# Nanobody variants against 2-succinyl-6-hydroxy-2,4-cyclohexadiene-1-carboxylate synthase

The target is 2-succinyl-6-hydroxy-2,4-cyclohexadiene-1-carboxylate synthase.

Target sequence: MTAPLSVSHHPGAGRPVVFLHGLASRGRLDWPESEWEAVLGGRPRVVIDLPAHGDSIALGTATTSAVIDAIAASIRAAVGEQEVDLVGYSLGARLAWDVACRPDLAVRRLVLGGLSAGEPFSFVDLPAARASLADGSAPDDPLTGTILGMVSMPGNRPADLLDLIEGLAAEPFVADRSGPSVPVLLIGGVDDGMAAGIDDLAALLADARTRRVPGDHLAALHAPEFRTAVWEFLAD

Starting nanobody, numbered sequentially along the chain: QLQLVESGGGLVQAGGSMRLSCAASRNIHEMAIGWHRQAPGKQRELVAKIYIDFADYADSVKGRFTISRDNTKNTVYLQMNSLKVEDTAVYYCAAAKSPKGWDYWGQGTQVTVSS

Backbone model:
């Protein structure tokens, strides 16, 4: 029996909304109650800490398939067979893409923030990042340096997060026409290079639309326009 | 299939500047793009690469070369300043879908720096 992920379940009435946060964050930081309770009109919220993040256990170098299994199990534990709406940002959006394809979950609508077709984890120099944790050396690669800085923020478990990144890179994101068939909203910050390709990503999906909001990769998630777009799209 | 076409090479005096362009036949925003060069009798070397907004440079060109991209034109640029005779080479644009290797290559453009 696999230990479940940590879930903050905020009860309410109507269809639950499931939230998946980005790399090196956690549920309460990306989806704070003060921003999201009012937006969703009293609907239940299921806020998940991803493996190795927040209060969730690490899965080591478990592949993307194992991470998706753990997320799906946590959703079913929280809401049973109820139909849900699913919201993911950055890493959480990449994972939500696959979660929404699961036949054992009933996902009505999917929001993907801060995502394009690229697979950044494959480009992280994991040996250099691990060496840096051991000896303080700076990696030459700017992407690796940025990732290392993120996973090393206070409250994070850097070694566990690098193991997670390794496992995810072993089954990289493949954005193709076999993606979610449900309605999808793709949201990207106007200054977010990680979301530069959301129109191209939308073109791969059966039923998708895009929205641009103010901000870079971090700021866009917390923009009021982001919450407004999500509310409008997830309305009954 | 992705096609990459370099342009902007030519003859330039030492201390001068030149900008190379790499035009792609389709969008490349999900790929790493690298400028490589090969001087006569030398091995091909990566001089600059860009992935998303993350640019990296070989030590021999840091502070003199700048890589940039324009996703609306599917084009990557290499701005070369303070050129040295040692920068003389054929410059190639390449694209990678993963770190395992460069999957697509242009035909190259000659840069000649005269003293």
């Amino acid at each position: 029996m696999t230990a479940p992920l940590s879930v903050s379940h905020h009860p309410g009435a109507g269809r639950p909304v499931v939230f998946l946060h980005g790399l090196a964050s956690r549920g309460r930081l990306d989806w704070p109650e003060s921003e999201w309770e009012a937006v969703l009109g009293g609907r239940p919220r299921v806020v998940i800490d991803l493996p190795a993040h927040g209060d969730s256990i690490a899965l080591g170098t478990a592949t993307t398939s194992a991470v998706i299994d753990a997320i799906a199990a946590s959703i079913r534990a929280a809401v049973g067979e109820q139909e849900v709406d699913l919201v993911g940002y950055s890493l959480g959006a990449r994972l939500a893409w696959d979660v929404a394809c699961r036949p054992d979950l009933a996902v009505r609508r999917l929001v993907l923030g801060g995502l394009s077709a690229g697979e950044p984890f494959s480009f992280v120099d994991l040996p250099a990042a691990r060496a840096s944790l051991a000896d303080g050396s700076a990696p030459d690669d700017p992407l690796t340096g940025t990732i290392l800085g993120m996973v090393s923020m206070p409250g994070n478990r850097p070694a566990d997060l690098l193991d997670l990144i390794e496992g995810l890179a072993a089954e990289p994101f493949v954005a193709d026409r076999s993606g979610p068939s449900v309605p999808v909203l793709l949201i990207g910050g106007v200054d977010d290079g990680m979301a530069a390709g959301i129109d191209d990503l939308a073109a791969l999906l059966a039923d998708a639309r895009t929205r641009r909001v103010p901000g870079d990769h971090l700021a866009a998630l917390h923009a009021p326009e982001f919450r407004t777009a999500v509310w409008e799209f997830l309305a009954d | 299939q992705l096609q990459l076409v370099e342009s902007g090479g030519g003859l330039v005096q030492a201390g001068g500047s030149m900008r190379l362009s790499c035009a792609a036949s389709r969008n490349i925003h999900e790929m790493a793009i690298g400028w490589h060069r090969q001087a006569p009798g030398k091995q091909r070397e990566l001089v600059a690469k860009i992935y998303i907004d993350f640019a990296d440079y070989a030590d021999s060109v840091k502070g003199r070369f700048t890589i940039s991209r324009d996703n609306t034109k599917n084009t990557v640029y290499l701005q070369m300043n303070s050129l040295k005779v040692e920068d003389t080479a054929v410059y190639y644009c390449a694209a990678a879908k993963s770190p395992k290797g460069w999957d697509y290559w242009g035909q190259g453009t000659q840069v000649t720096v005269s003293s």

Every structure and binding effect described here is computed, not measured.

## 1. K97W

Q: The binder's K97, in CDR3, only grazes target F123. What is the predicted consequence of K97W for binding?

A: Decline. The variant cannot be placed reliably on the target, so no contacts explain the loss, though tryptophan may be too bulky here. The starting design remains the running best.

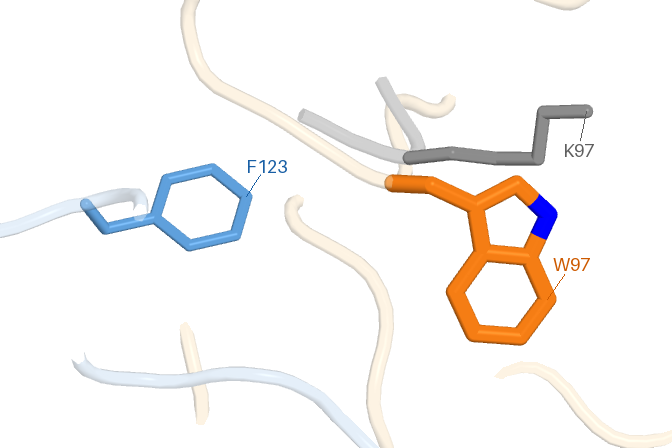
K97W beside target F123, with the old side chain gray, the new one orange and the target blue. These views use one predicted model apiece and draw its polar contacts as dashes; the text counts only contacts that most of the models share.

## 2. S98T

Q: The binder's neighbouring S98 also just brushes target F123. How does predicted binding shift, if at all, with S98T?

A: It hardly shifts. T98 keeps the same faint contact, and binder N27 now rests against target D200. The extra methyl group seems to add little, and the mutation is not kept.

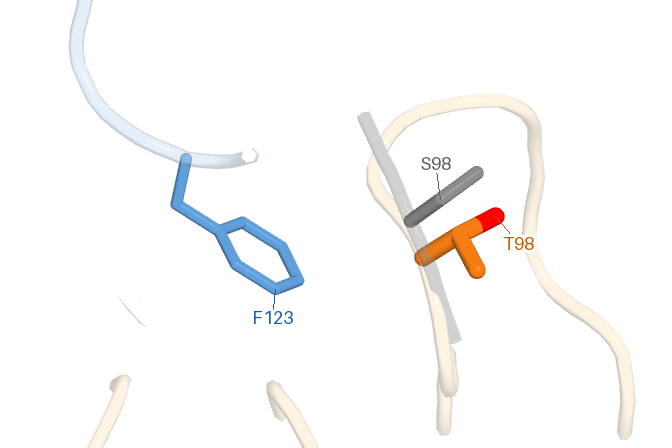
S98T beside target F123.

## 3. H29Q+K49R+D53T

Q: Binder H29, in CDR1, lies against target G197 and D200, hydrogen-bonding to the latter. In CDR2, K49 forms a salt bridge with target D141, and D53 skims target G193. Is the target expected to be bound less tightly after H29Q+K49R+D53T?

A: Yes, less tightly. No dependable binding position emerges, and the variant is dropped. Disturbing the hydrogen bond or salt bridge could be responsible, but the three effects cannot be separated.

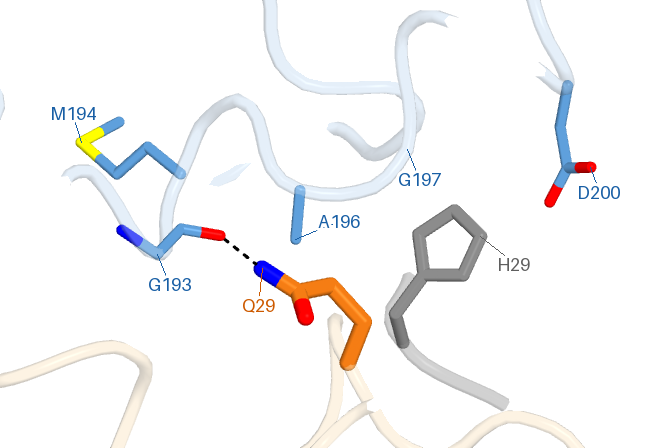
H29Q with target G193, M194, A196, G197 and D200.

## 4. M31F+A55L

Q: Binder M31, in CDR1, has no consistent target contact, and A55, in CDR2, only brushes target P142. Is M31F+A55L bad news for predicted binding?

A: No, it's good news, and this variant becomes the running best. F31 and L55 touch the target no more than their predecessors, although binder H29 gains contact with target A117. The benefit may be indirect, perhaps through loop shape, and neither mutation can be credited alone.

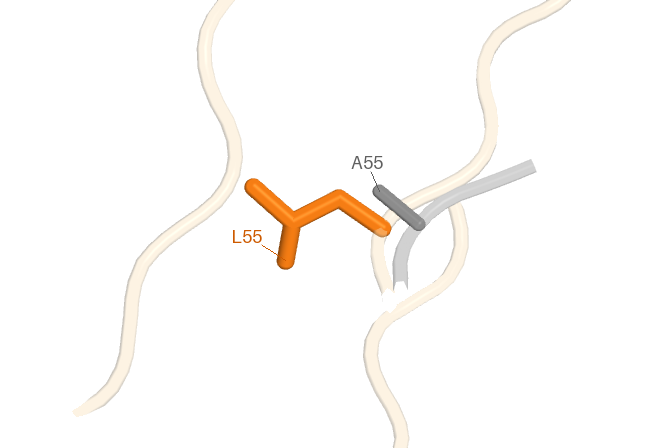
A55L, with no target residue near enough to be drawn.

## 5. D53K

Q: In the running best, binder D53 sits against target G193 and hydrogen-bonds to its backbone. Does D53K improve modelled affinity?

A: No, modelled affinity drops, so D53 stays. The variant's placement is uncertain. A long, positive lysine probably cannot reproduce the backbone bond made by the short aspartate.

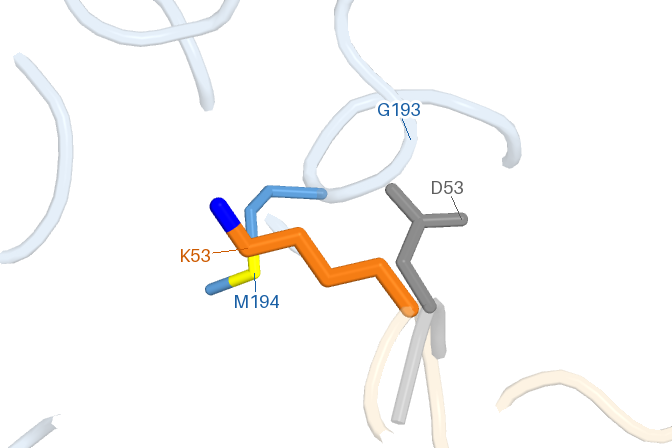
D53K beside target G193 and M194.

## 6. E30R+D56N+P99N

Q: Binder E30, in CDR1, grazes target A117 and G118, while D56, in CDR2, grazes target P142. P99, in CDR3, rests on target S122 and F123. Is E30R+D56N+P99N predicted to be favourable for binding?

A: Yes, highly favourable, and it becomes the running best. N99 keeps the F123 contact, makes a backbone-to-backbone hydrogen bond with target S122 and bonds to the backbone of target V124. R30 and N56 touch the target only lightly. Binder S98 settles against target S122, while binder H29 loses some packing and binder Y51 loses its bond to the backbone of target E119.

Unlike proline, asparagine can donate hydrogen bonds, which plausibly suits this exposed target backbone. D56N also removes a negative charge near target D141 and may ease repulsion. This variant does not separate those contributions.

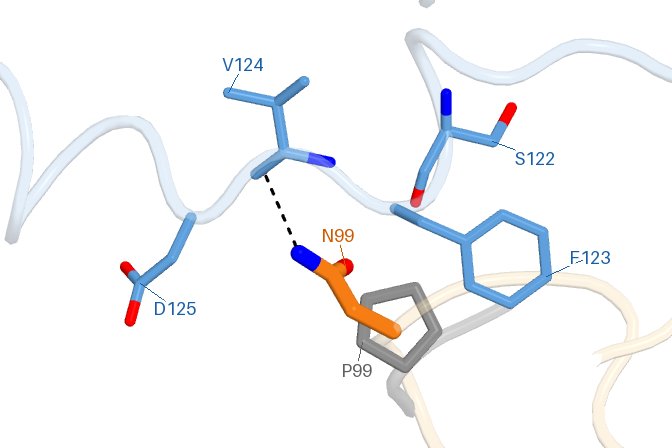
P99N with target S122, F123, V124 and D125.

## 7. N27K+H29K+A32I

Q: In the binder's CDR1, N27 and H29 both hydrogen-bond to target D200, H29 lies on target A196 and G197, and A32 meets target F123. What verdict describes the predicted effect of N27K+H29K+A32I on binding?

A: Decline, and a large one. No reliable complex emerges, and the running best stands. Lysines might seem natural partners for D200, but they may lose the hydrogen-bond geometry, and isoleucine may crowd F123.

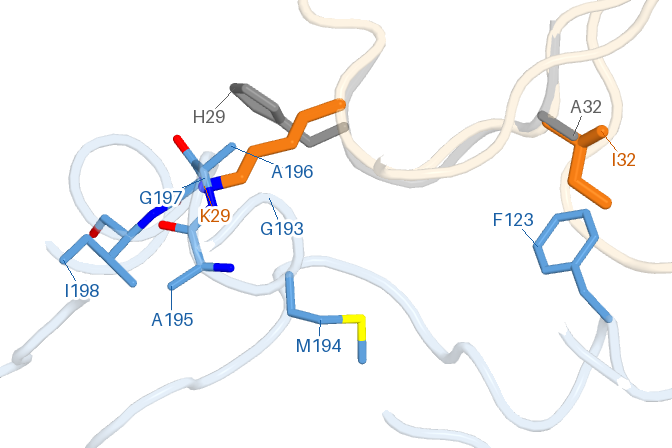
H29K and A32I laid onto the earlier design's pose, near target F123 and G193 to I198.

## 8. N27F+R30N

Q: Binder N27 touches and hydrogen-bonds to target D200, while binder R30 skims target A117, G118, F123 and A175. Which way, if any, does computed binding move with N27F+R30N?

A: It stays about level, and neither mutation is kept. F27 leans on D200 without the hydrogen bond, and N30 brushes A117 and G118. The bond from position 27 therefore appears dispensable.

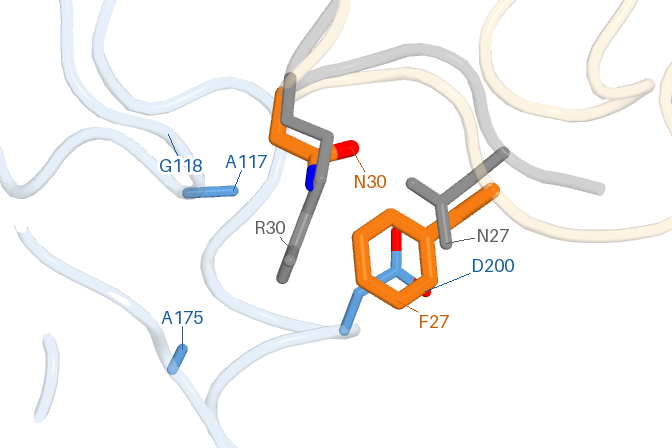
N27F and R30N with target A117, G118, A175 and D200.

## 9. Y51F+L55K

Q: Binder Y51, in CDR2, nestles against target P120, F123 and L143, while binder L55 grazes target P142. Is the predicted hold on the target looser after Y51F+L55K?

A: No, it is about equally tight, and the running best is unchanged. F51 keeps the same hydrophobic partners, K55 stays peripheral, and some CDR1 contacts rearrange. The ring at position 51 seems to matter more than its hydroxyl.

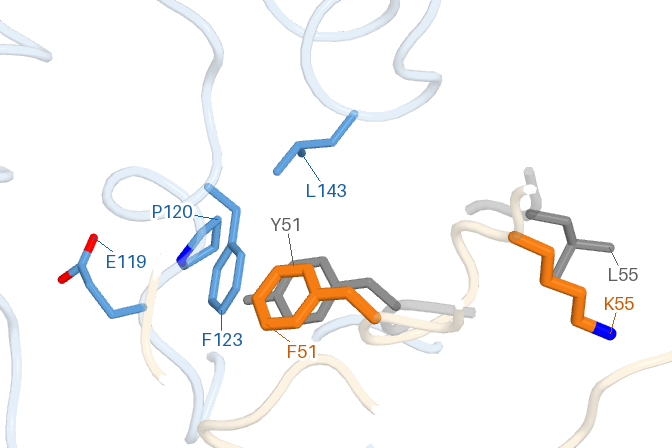
Y51F and L55K with target E119, P120, F123 and L143.

## 10. R30E

Q: Binder R30 has only glancing contact with target A117, G118, F123 and A175. Is R30E, which restores the starting residue, bad news for modelled binding?

A: No, it's good news, and this is the new running best. E30 brushes A117, G118 and F123, and binder H29 regains its packing against target D200. The faint contacts of E30 do not explain the gain. The result does suggest that variant 6 owes its advantage to D56N, P99N or both.

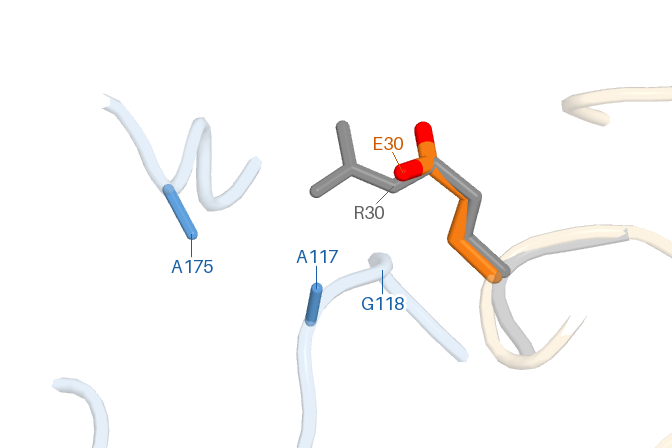
R30E near target A117, G118 and A175.

## 11. N99F

Q: Binder N99 lies against target F123 and bonds to the backbones of target S122 and V124. Does N99F raise the expected affinity?

A: No, expected affinity falls, and N99 is retained. F99 keeps the S122 bond and touches target F123 and D125, but loses the V124 bond. Added bulk apparently cannot replace that polar link.

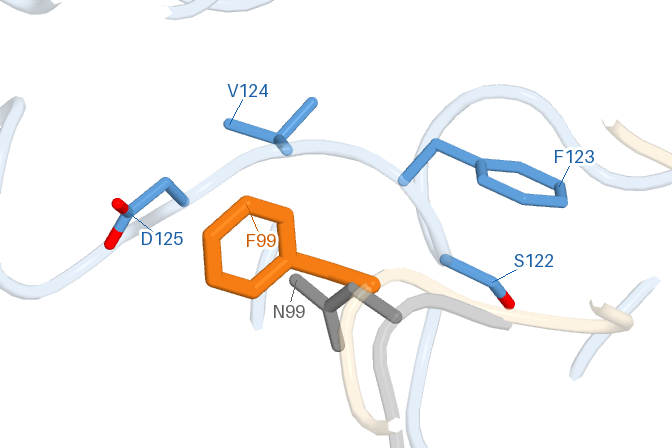
N99F with target S122, F123, V124 and D125.

## 12. Y51V+N99R

Q: Binder Y51 spans target P120, F123 and L143, and binder N99 engages target S122, F123 and V124. Is Y51V+N99R a favourable change for predicted binding?

A: No, it is strongly unfavourable and is set aside. V51 reaches only F123. R99 keeps the S122 bond, lies along F123 to D125 and forms a salt bridge with target D125, but lacks the V124 hydrogen bond. Binder N27, H29 and I52 also lose contacts. The new charge pair seems unable to offset these losses.

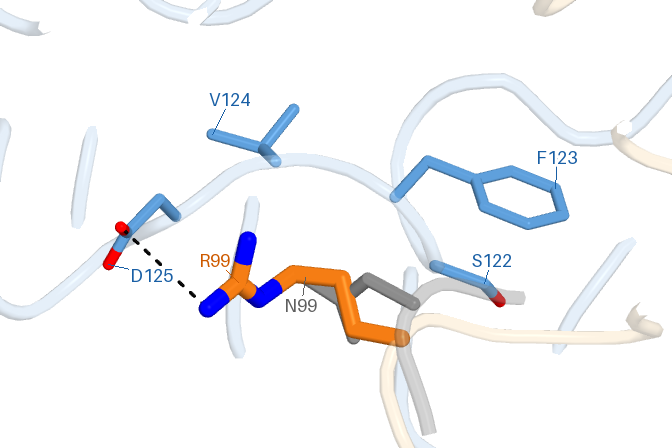
N99R with target S122, F123, V124 and D125.

## 13. Y51L+L55I+N99P

Q: Binder Y51 covers target P120, F123 and L143, binder L55 skims target P142, and binder N99 bonds to target S122 and V124. What is Y51L+L55I+N99P predicted to bring for binding?

A: Decline, and a steep one, so the running best holds. L51 contacts only F123, I55 remains marginal, and P99 rests on S122 and F123 without either hydrogen bond. As in variant 12, losing both the aromatic ring and the asparagine is the likely cause, with their shares unknown.

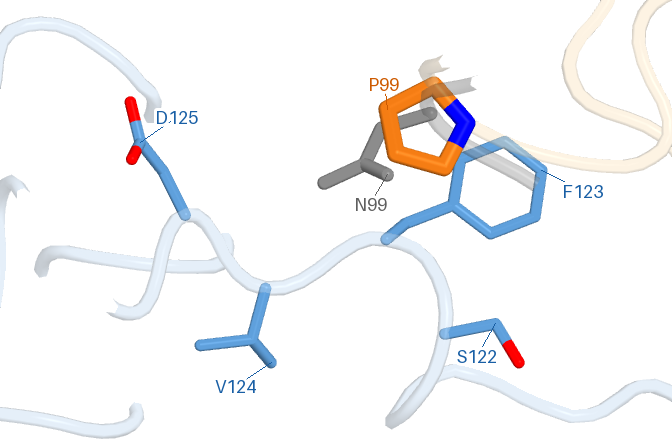
N99P with target S122, F123, V124 and D125.

## 14. A32F+F54W

Q: Binder A32 meets target F123, and F54, in CDR2, sits on P142, L143 and T146 of a target helix. How does modelled binding respond to A32F+F54W?

A: It shifts sharply downward, and the variant is dropped. F32 still touches F123, while W54 keeps the helix contacts, reaches target M194 and hydrogen-bonds to T146. These contacts do not account for the fall. One or both larger side chains may overfill the interface.

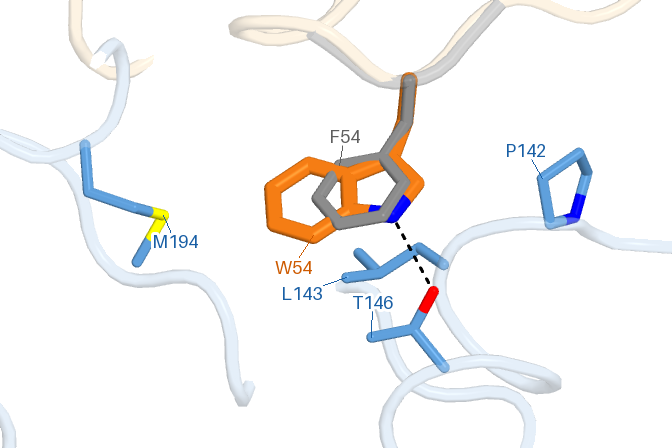
F54W with target P142, L143, T146 and M194.

## 15. E30I+S98F

Q: Binder E30 lightly touches target A117, G118 and F123, and binder S98 rests on target S122. Is the target predicted to be held less tightly after E30I+S98F?

A: Yes, far less tightly, and neither mutation is kept. The binder sits differently, with I30 against target A117 and D200, and F98 against target A117, A175, D200, L201 and L204. The added hydrophobic groups may draw it into a poorer arrangement.

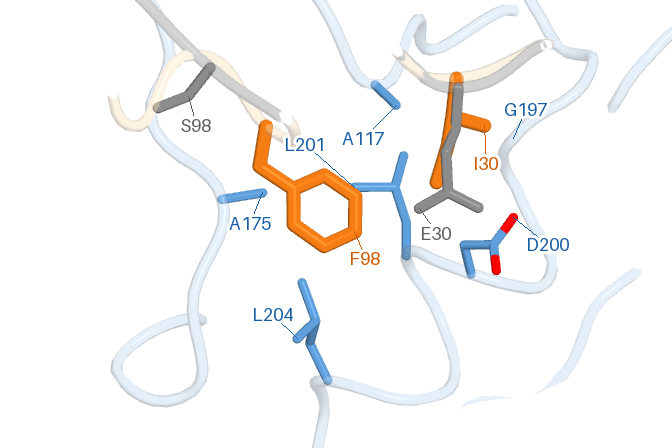
E30I and S98F, with the old binder laid onto the new pose, near target A117, A175, D200, L201 and L204.

## 16. I52Y+F54Y

Q: In the binder's CDR2, I52 lies against target G193 and M194, and F54 against target P142, L143 and T146. Is I52Y+F54Y bad news for computed binding?

A: Yes, it's bad news, and the running best stays. Y52 keeps M194 and bonds to the backbone of target A117, but leaves G193. Y54 keeps the helix contacts. A poorer fit at 52 or the cost of burying a hydroxyl may be responsible.

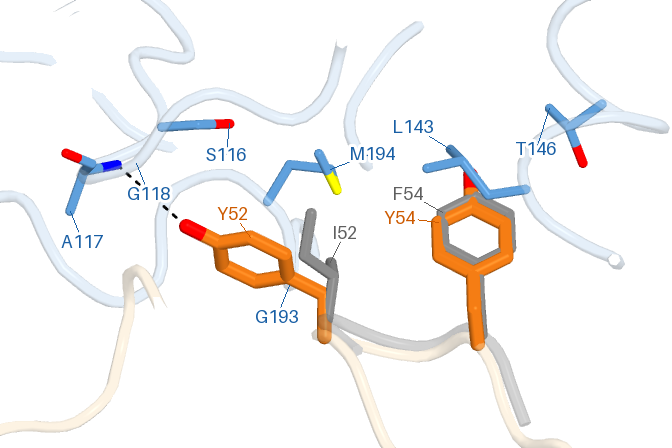
I52Y and F54Y near target A117, L143, T146, G193 and M194.

## What the target wants from a binder

The best design overall is variant 10, which carries M31F+A55L+D56N+P99N and is predicted to bind far better than the start.

Its sequence: QLQLVESGGGLVQAGGSMRLSCAASRNIHEFAIGWHRQAPGKQRELVAKIYIDFLNYADSVKGRFTISRDNTKNTVYLQMNSLKVEDTAVYYCAAAKSNKGWDYWGQGTQVTVSS

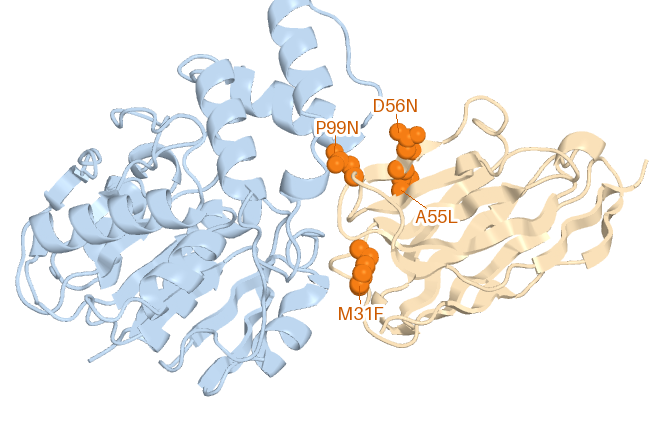
The whole final complex, with the target pale blue, the binder pale orange and side chains that differ from the start as orange spheres.

The predictions favour a hydrophobic centre on the binder. An aromatic ring at 51, tyrosine or phenylalanine, covers target P120, F123 and L143. Binder F54 lies on the target helix at P142, L143 and T146, binder I52 meets target G193 and M194, and a small alanine at 32 fits beside target F123.

Around that centre they favour well-placed polar groups: binder N99 for the target backbone at S122 and V124, binder H29 for target D200, and binder K49 for target D141, with a neutral N56 nearby. Of these, only N99 is tested on its own. Binder position 30 prefers glutamate to arginine, F31 and L55 help as a pair, and positions 27 and 55 appear tolerant.

The predictions disfavour tryptophan at binder position 97, lysine at 53 and phenylalanine at 99. On the less direct evidence of combined mutations, they also disfavour removing the ring at 51, replacing H29, or putting much larger side chains at 32, 52, 54 or 98. An extra hydrogen bond or salt bridge does not by itself ensure better predicted binding.